Interviewer: The target is a DUF6979 family protein from Erwiniaceae: MHKYSKAALITVEACASNLHLNLDDEWDKAIKTLGVSDKSCPKLAFKGLCSEGMVKGINPDRCLFKRESKNKNYAVKAANLLLTGHEADAKTLWGNVIHEKKAHNGQMFIVINLYNAGLLQKSNKSAE

The starting nanobody, numbered sequentially, is: EVQLVESGGGLVQAGGSLRLSCVASGITPSHVSLAWYRQPPGNERDWVATILASMRYYADSVKGRFTVSRDNAKNTLYLQMNSLEPEDTATYYCWDALEYIWGQGTLVTVSS

Computed backbone of the complex, before any changes:
């Protein structure tokens, strides 16, 4: 089990239950509860998906993180692959989205676990 | 120790209804993210439904026919299945996304 994937699920549950909660604050609470350090790769992958409206129950307007990042781009590409029926493990999915020599650092576990929980959706940001 | 036990499966005629239960132990009820999956004979497991706090999400193939609910006092997840079709025949599993734990499954057979 990947503890950062647990943090993402805890954060989504909290924020979907109470529209006034801050996404960043709930992430920070979740990683503290799980006893893990604040790693940027899984965090930016998660927040990137949220900012694109790809996580059910999370309105992208609640996401203050709006800038481009490589980790956001990896997560979005991986999410779209899963949503179009390209089921794969983390290693295979990472190989499909990485275009440079870089080690996987938990980004795909976020994407895969949200997908398996039925919580990924197509980006709804462009519908506005 | 987290354990999930499904029950309520059986044989039902097409058009009928069935209610599945998943009893969870060792889980704090307020933080459980539970899902239903199903595995048709000879096929892979497919996602069916997820309950997340007050929100409920369904696969397109079951929308309007299946309803997921939760009783936190009993630490139980339910799947109400209506208007059943032969294509719904599968072993149904509940799944805990936080603990990555599967139940043993309960078989549902829908006959013509």
């Amino acid at each position: 089990m990947h503890k950062y994937s647990k943090a993402a699920l805890i954060t989504v549950e909290a924020c979907a239950s109470n529209l006034h909660l801050n996404l960043d604050d709930e992430w920070d609470k979740a990683i503290k509860t799980l006893g893990v350090s604040d790693k940027s790769c899984p965090k930016l992958a998660f927040k990137g998906l949220c900012s694109e409206g790809m996580v059910k129950g999370i309105n992208p307007d609640r996401c203050l993180f709006k800038r481009e990042s490589k980790n956001k781009n990896y997560a979005v590409k991986a999410a779209n692959l899963l949503l179009t029926g390209h089921e794969a493990d983390a290693k295979t999915l990472w190989g499909n989205v990485i275009h440079e020599k870089k080690a996987h650092n938990g980004q795909m576990f976020i994407v895969i676990n949200l997908y398996n929980a039925g919580l990924l959706q197509k980006s709804n940001k462009s519908a506005e | 120790e987290v354990q999930l036990v499904e029950s309520g499966g059986g044989l039902v005629q097409a058009g009928g209804s069935l209610r599945l239960s998943c009893v969870a132990s060792g889980i704090t009820p307020s933080h459980v993210s539970l899902a239903w999956y199903r595995q048709p004979p000879g096929n892979e497991r497919d996602w069916v439904a997820t309950i997340l706090a007050s929100m409920r999400y369904y696969a397109d193939s079951v929308k309007g026919r299946f309803t997921v609910s939760r009783d936190n006092a009993k630490n139980t997840l339910y799947l109400q299945m209506n208007s059943l079709e032969p294509e719904d025949t599968a072993t149904y599993y509940c799944w805990d996304a936080l603990e990555y734990i599967w139940g043993q499954g309960t078989l549902v057979t829908v006959s013509s």

Designer: All structures and binding effects here are computed; none of these binders has been made or tested.

Interviewer: What does Y57W do in the nanobody's CDR2?

Designer: Y57 rests against target K56 and L119 and hydrogen-bonds to the backbone of G57. The substitution is predicted to weaken binding. Tryptophan touches K56 and G57 but loses the hydrogen bond and L119, so the bulkier ring probably fits less well.

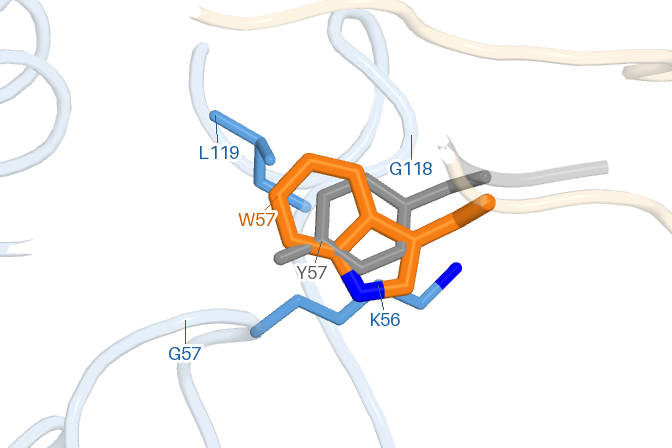
Y57W beside target K56, G57 and L119, with the old side chain gray, the new one orange and the target blue. Only one of the repeated predictions is pictured each time, with dashes for its possible hydrogen bonds; the description keeps to bonds found in a majority of the models.

Interviewer: How about L52Y in CDR2, with E99N and Y100W in CDR3?

Designer: L52 contacts target V12, E13 and L119, E99 forms a salt bridge with K6, and Y100 grazes N113. The mutant is predicted to be strongly deleterious. No reliable binding pose emerges. Tyrosine may crowd the leucine's site, but the three effects can't be separated.

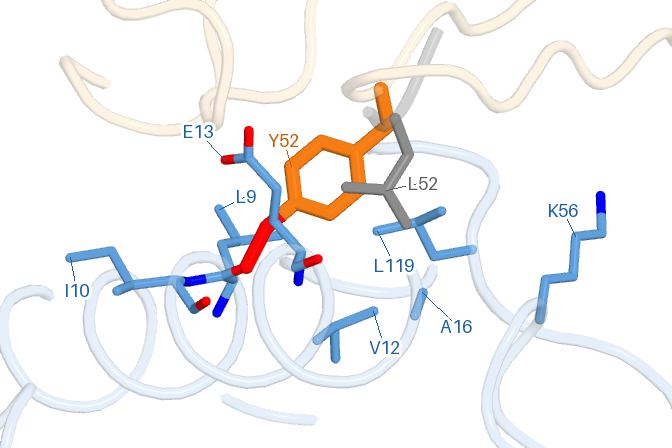
L52Y near target V12, E13 and L119.

Interviewer: And L98I with Y100D, both in CDR3?

Designer: L98 lies against target K6, while Y100 has only that faint N113 contact. The pair is predicted to strengthen binding and becomes the reference. I98 reaches L9 as well as K6, and D100 brushes M1. The added hydrophobic contact could explain the gain, though neither substitution is isolated.

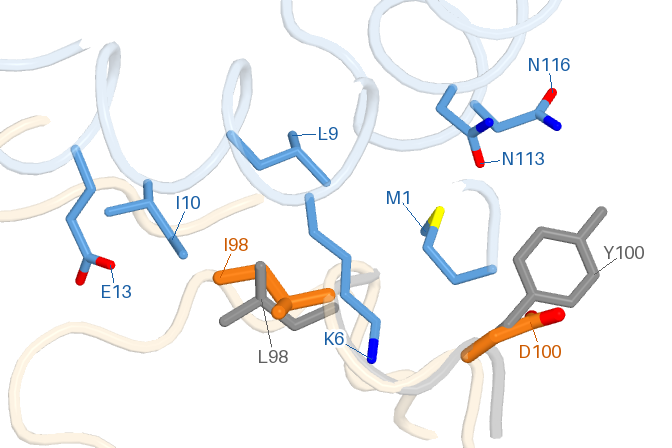
L98I and Y100D with target M1, K6, L9 and N113.

Interviewer: What happens with T50Q and L52R in CDR2?

Designer: T50 hydrogen-bonds to the backbone of target A117, and L52 now touches V12, E13, A16 and L119. Binding is predicted to weaken sharply, with no dependable pose. Glutamine may be too long for that bond, and arginine brings charge to a largely nonpolar patch.

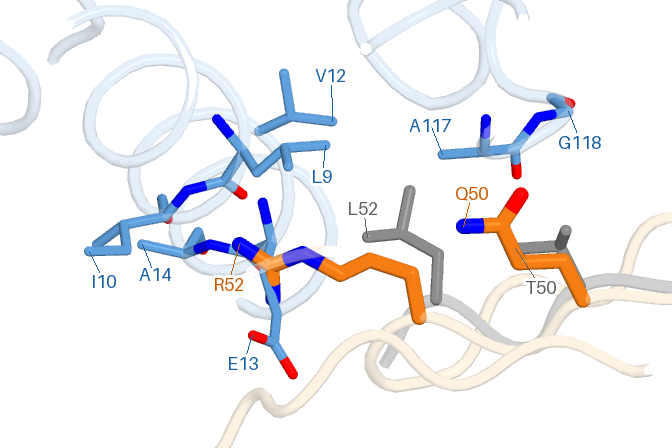
T50Q and L52R laid onto the earlier design's pose, near target V12, E13 and A117.

Interviewer: Suppose V32P in CDR1 comes with A53P and I98L?

Designer: V32 skims target E13, A53 in CDR2 touches S17, and I98 covers K6 and L9. This combination is predicted to be highly deleterious. Its placement is uncertain; the prolines might distort their loops, while leucine may give up the L9 contact.

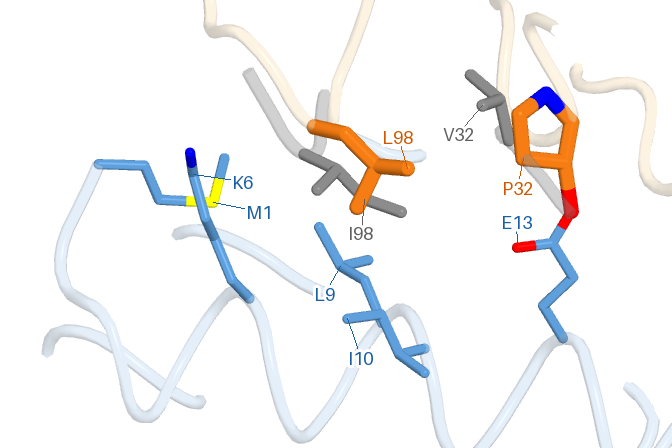
I98L and V32P with target K6, L9 and E13.

Interviewer: What about L52G with I98V?

Designer: L52 sits on the target's V12, E13, A16 and L119, and I98 on K6 and L9. Much weaker binding is predicted, and no convincing complex forms. Both substitutions shrink hydrophobic side chains, presumably leaving gaps.

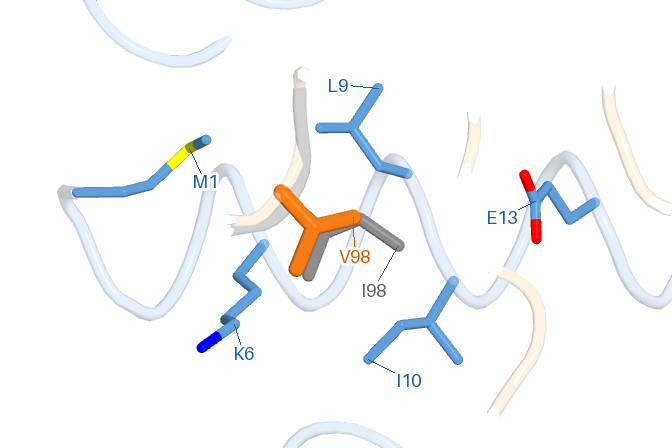
I98V near target K6, L9 and I10.

Interviewer: And A97V alone, in CDR3?

Designer: A97 only just reaches target M1, L9 and A117. Valine is predicted to be beneficial, and this mutant becomes the reference. V97 settles against L9 and A117, probably filling space that alanine leaves empty. Elsewhere, binder S33 gains hydrogen bonds to E13, and I98 reaches I10.

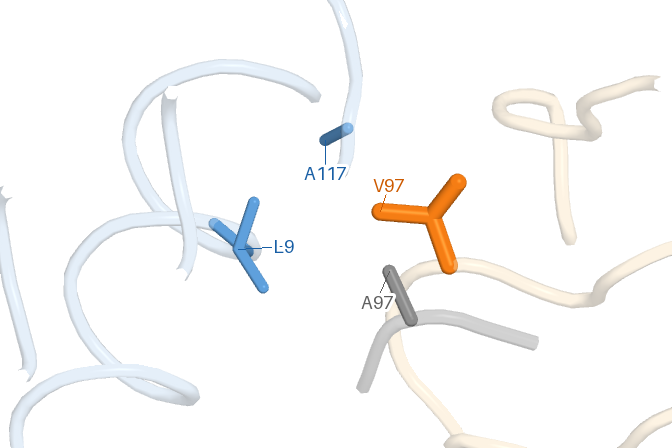
A97V with target L9 and A117.

Interviewer: How do I98Q and D100I fare?

Designer: I98 now spans target K6, L9, I10 and E13, and D100 lies against M1. Together they are predicted to weaken binding greatly. Q98 trades that packing for a hydrogen bond to E13, and I100 touches H2. Binder L52 also loses V12 and A16. The new bond seems poor compensation for the lost hydrophobic contact.

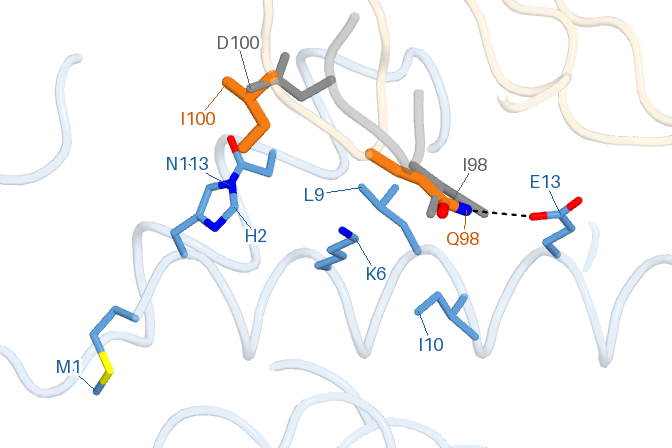
I98Q and D100I with target M1, H2, L9, I10 and E13.

Interviewer: What of V32R with Y57S?

Designer: V32 touches target E13 and bonds to it through the backbone; Y57 holds K56, G57 and L119. The predicted effect is about neutral, so the reference stands. R32 scarcely meets E13, but S57 hydrogen-bonds to K56 and the G118 backbone, and binder M55 gains contact with K56. These may offset the missing ring.

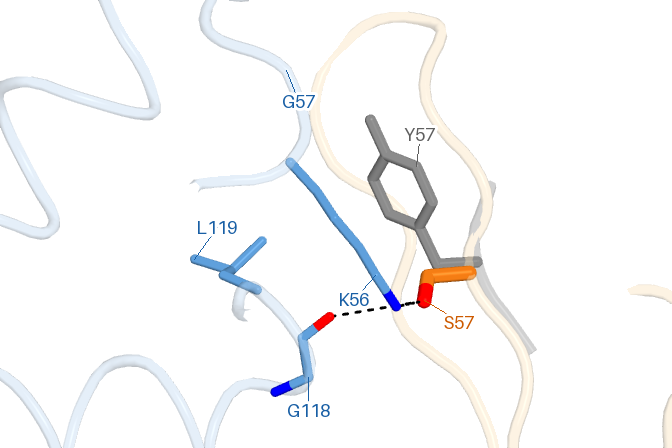
Y57S among target K56, G57, G118 and L119.

Interviewer: And the conservative pair I98L and E99D?

Designer: I98 covers target K6, L9, I10 and E13, and E99 pairs with K6. The mutant is predicted to be deleterious. D99 keeps the salt bridge, but L98 loses E13, as does binder S33, and L52 loses A16. Either leucine's different branching or the shorter acid could be shifting the fit.

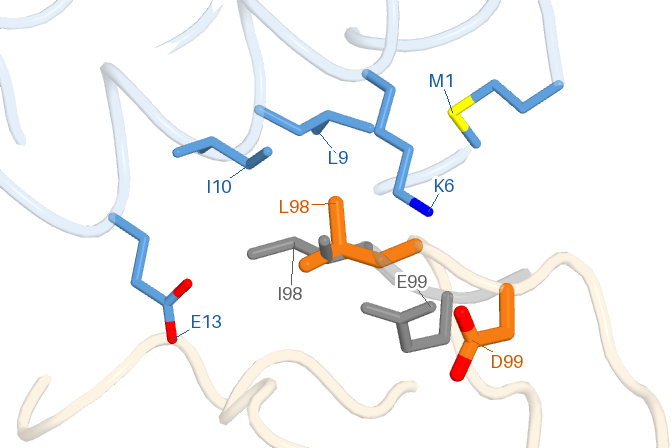
I98L and E99D with target K6, L9, I10 and E13.

Interviewer: What does V32K do by itself?

Designer: V32 has both packing and a backbone hydrogen bond with target E13. Predicted binding is essentially unchanged. Lysine keeps the backbone bond and forms no salt bridge, suggesting that this side chain matters little.

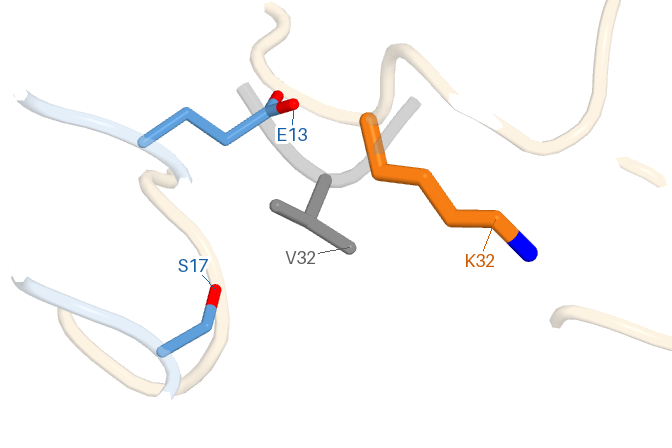
V32K near target E13 and S17.

Interviewer: And A53Q?

Designer: A53 nestles against target A16 and S17. Glutamine is predicted to weaken binding. It contacts E13 and S17 without a new hydrogen bond, and may be too large for this spot on the helix.

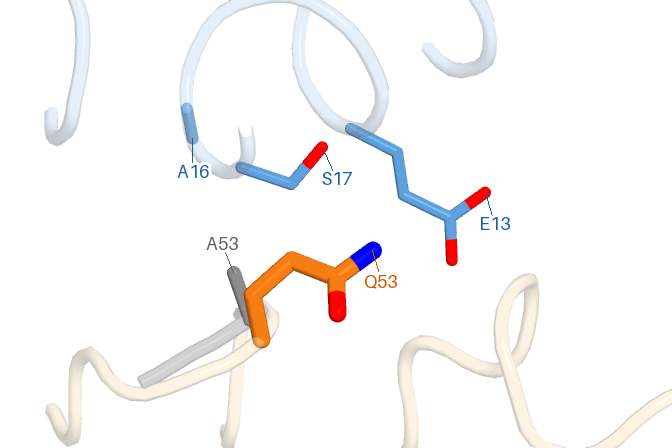
A53Q with target E13, A16 and S17.

Interviewer: What about S33H in CDR1, plus L52G and Y57F?

Designer: S33 hydrogen-bonds to target E13, L52 fills the patch around V12, and Y57 bonds to G57. A large loss of binding is predicted. H33 touches L9 instead, G52 hardly contacts anything, and F57 keeps its packing but lacks the bonding hydroxyl. Binder A53 and S54 gain hydrogen bonds, which apparently can't make up for those losses.

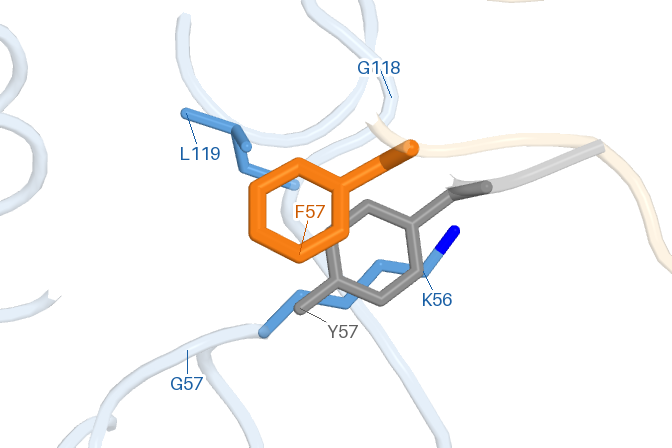
Y57F beside target K56, G57 and L119.

Interviewer: How does S33P do with Y57Q?

Designer: S33 bonds to target E13 through backbone and side chain, while Y57 contacts K56, G57 and L119. These substitutions are predicted to be very deleterious. P33 has no lasting contact, Q57 engages just K56, and binder W95 loses A117. Proline, which can't donate a hydrogen bond, is a plausible cause.

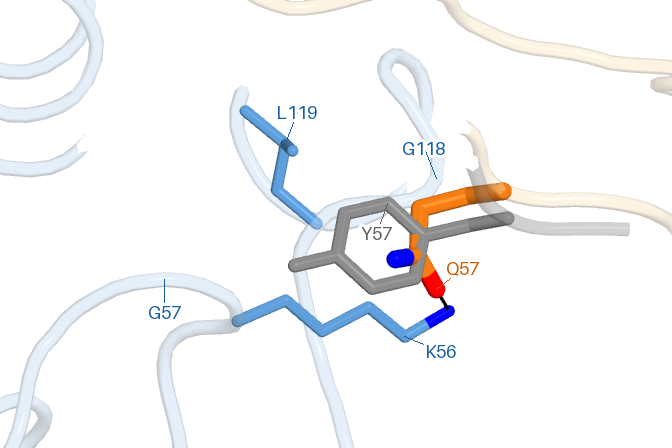
Y57Q near target K56, G57 and L119.

Interviewer: And S33D, L52P and Y57N together?

Designer: The original residues hold target E13, the V12 patch and the loop at K56, respectively. The prediction is far weaker binding, without a trustworthy pose. Aspartate may repel E13, and proline may deform CDR2.

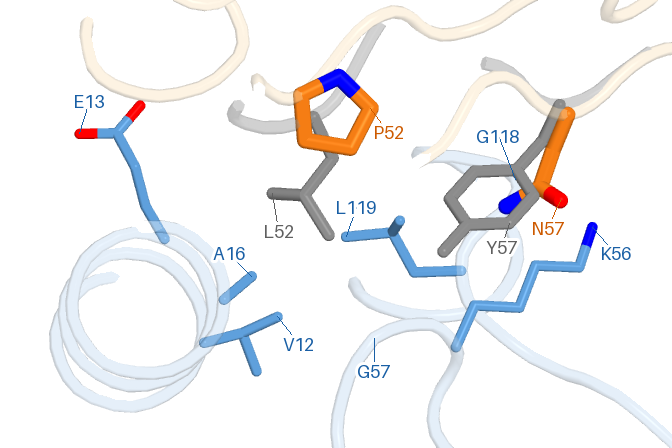
L52P and Y57N laid onto the earlier design's pose, near target V12, K56 and L119.

Interviewer: What does E99N do on its own?

Designer: E99 makes the salt bridge to target K6. The substitution is predicted to be roughly neutral. N99 merely grazes K6, and binder V32 loses its backbone bond to E13, so neither link seems essential. That points to L52Y or Y100W in the earlier mutant containing E99N.

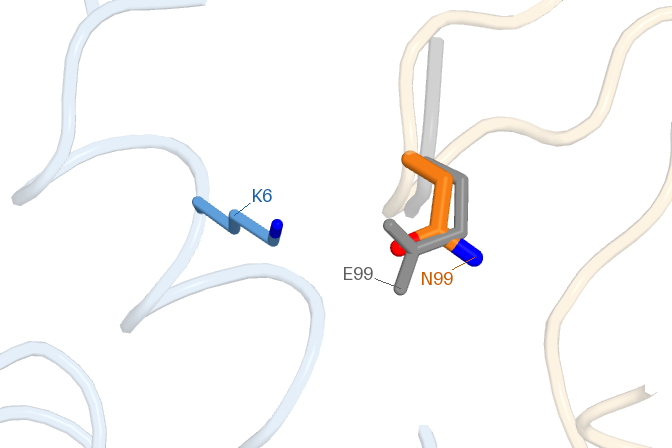
E99N beside target K6.

Interviewer: What about V32K, S33I and A53S?

Designer: V32 and S33 both bond to target E13, and A53 touches A16 and S17. This mutant is predicted to strengthen binding and becomes the reference. The E13 bonds disappear, but I33 lies against L9, E13 and L119; K32 only brushes E13, and S53 keeps S17. Since V32K alone looks neutral, isoleucine's hydrophobic packing is the likeliest explanation, though A53S may contribute.

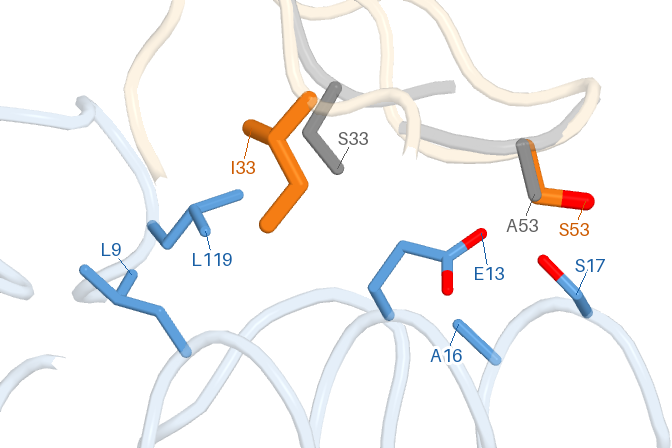
S33I and A53S with target L9, E13, S17 and L119.

Interviewer: Which design comes out best overall?

Designer: That one, carrying V32K, S33I, A53S, A97V, L98I and Y100D. It has a confidently modelled interface and is predicted to bind far better than the start: EVQLVESGGGLVQAGGSLRLSCVASGITPSHKILAWYRQPPGNERDWVATILSSMRYYADSVKGRFTVSRDNAKNTLYLQMNSLEPEDTATYYCWDVIEDIWGQGTLVTVSS

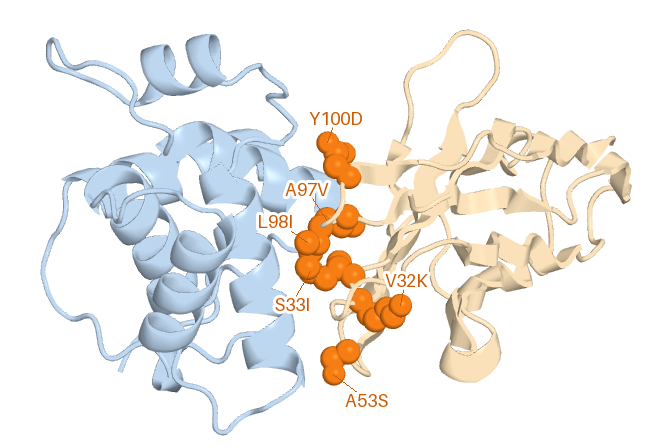
The final complex, with the target pale blue, the binder pale orange and the changed side chains as orange spheres.

Interviewer: So what does this target want from a binder?

Designer: The predictions favor branched hydrophobic side chains along the target helix from K6 to S17 and on nearby A117 and L119. Binder I33, V97 and I98 converge on L9, while L52 covers V12, A16 and L119. Framework Y37 and CDR2 T50 bond to the target backbone at N116 and A117, with W47 and W95 packed alongside.

Binder position 53 seems to need a small residue. Position 57 suits tyrosine, or perhaps serine, each of which reaches the target backbone. Position 32 tolerates a positive charge, and the salt bridge from 99 appears optional.

The predictions argue against tryptophan at 57 and glutamine at 53. They also disfavor replacing L52 or I98 and putting proline in CDR1 or CDR2, although that evidence comes entirely from combined substitutions.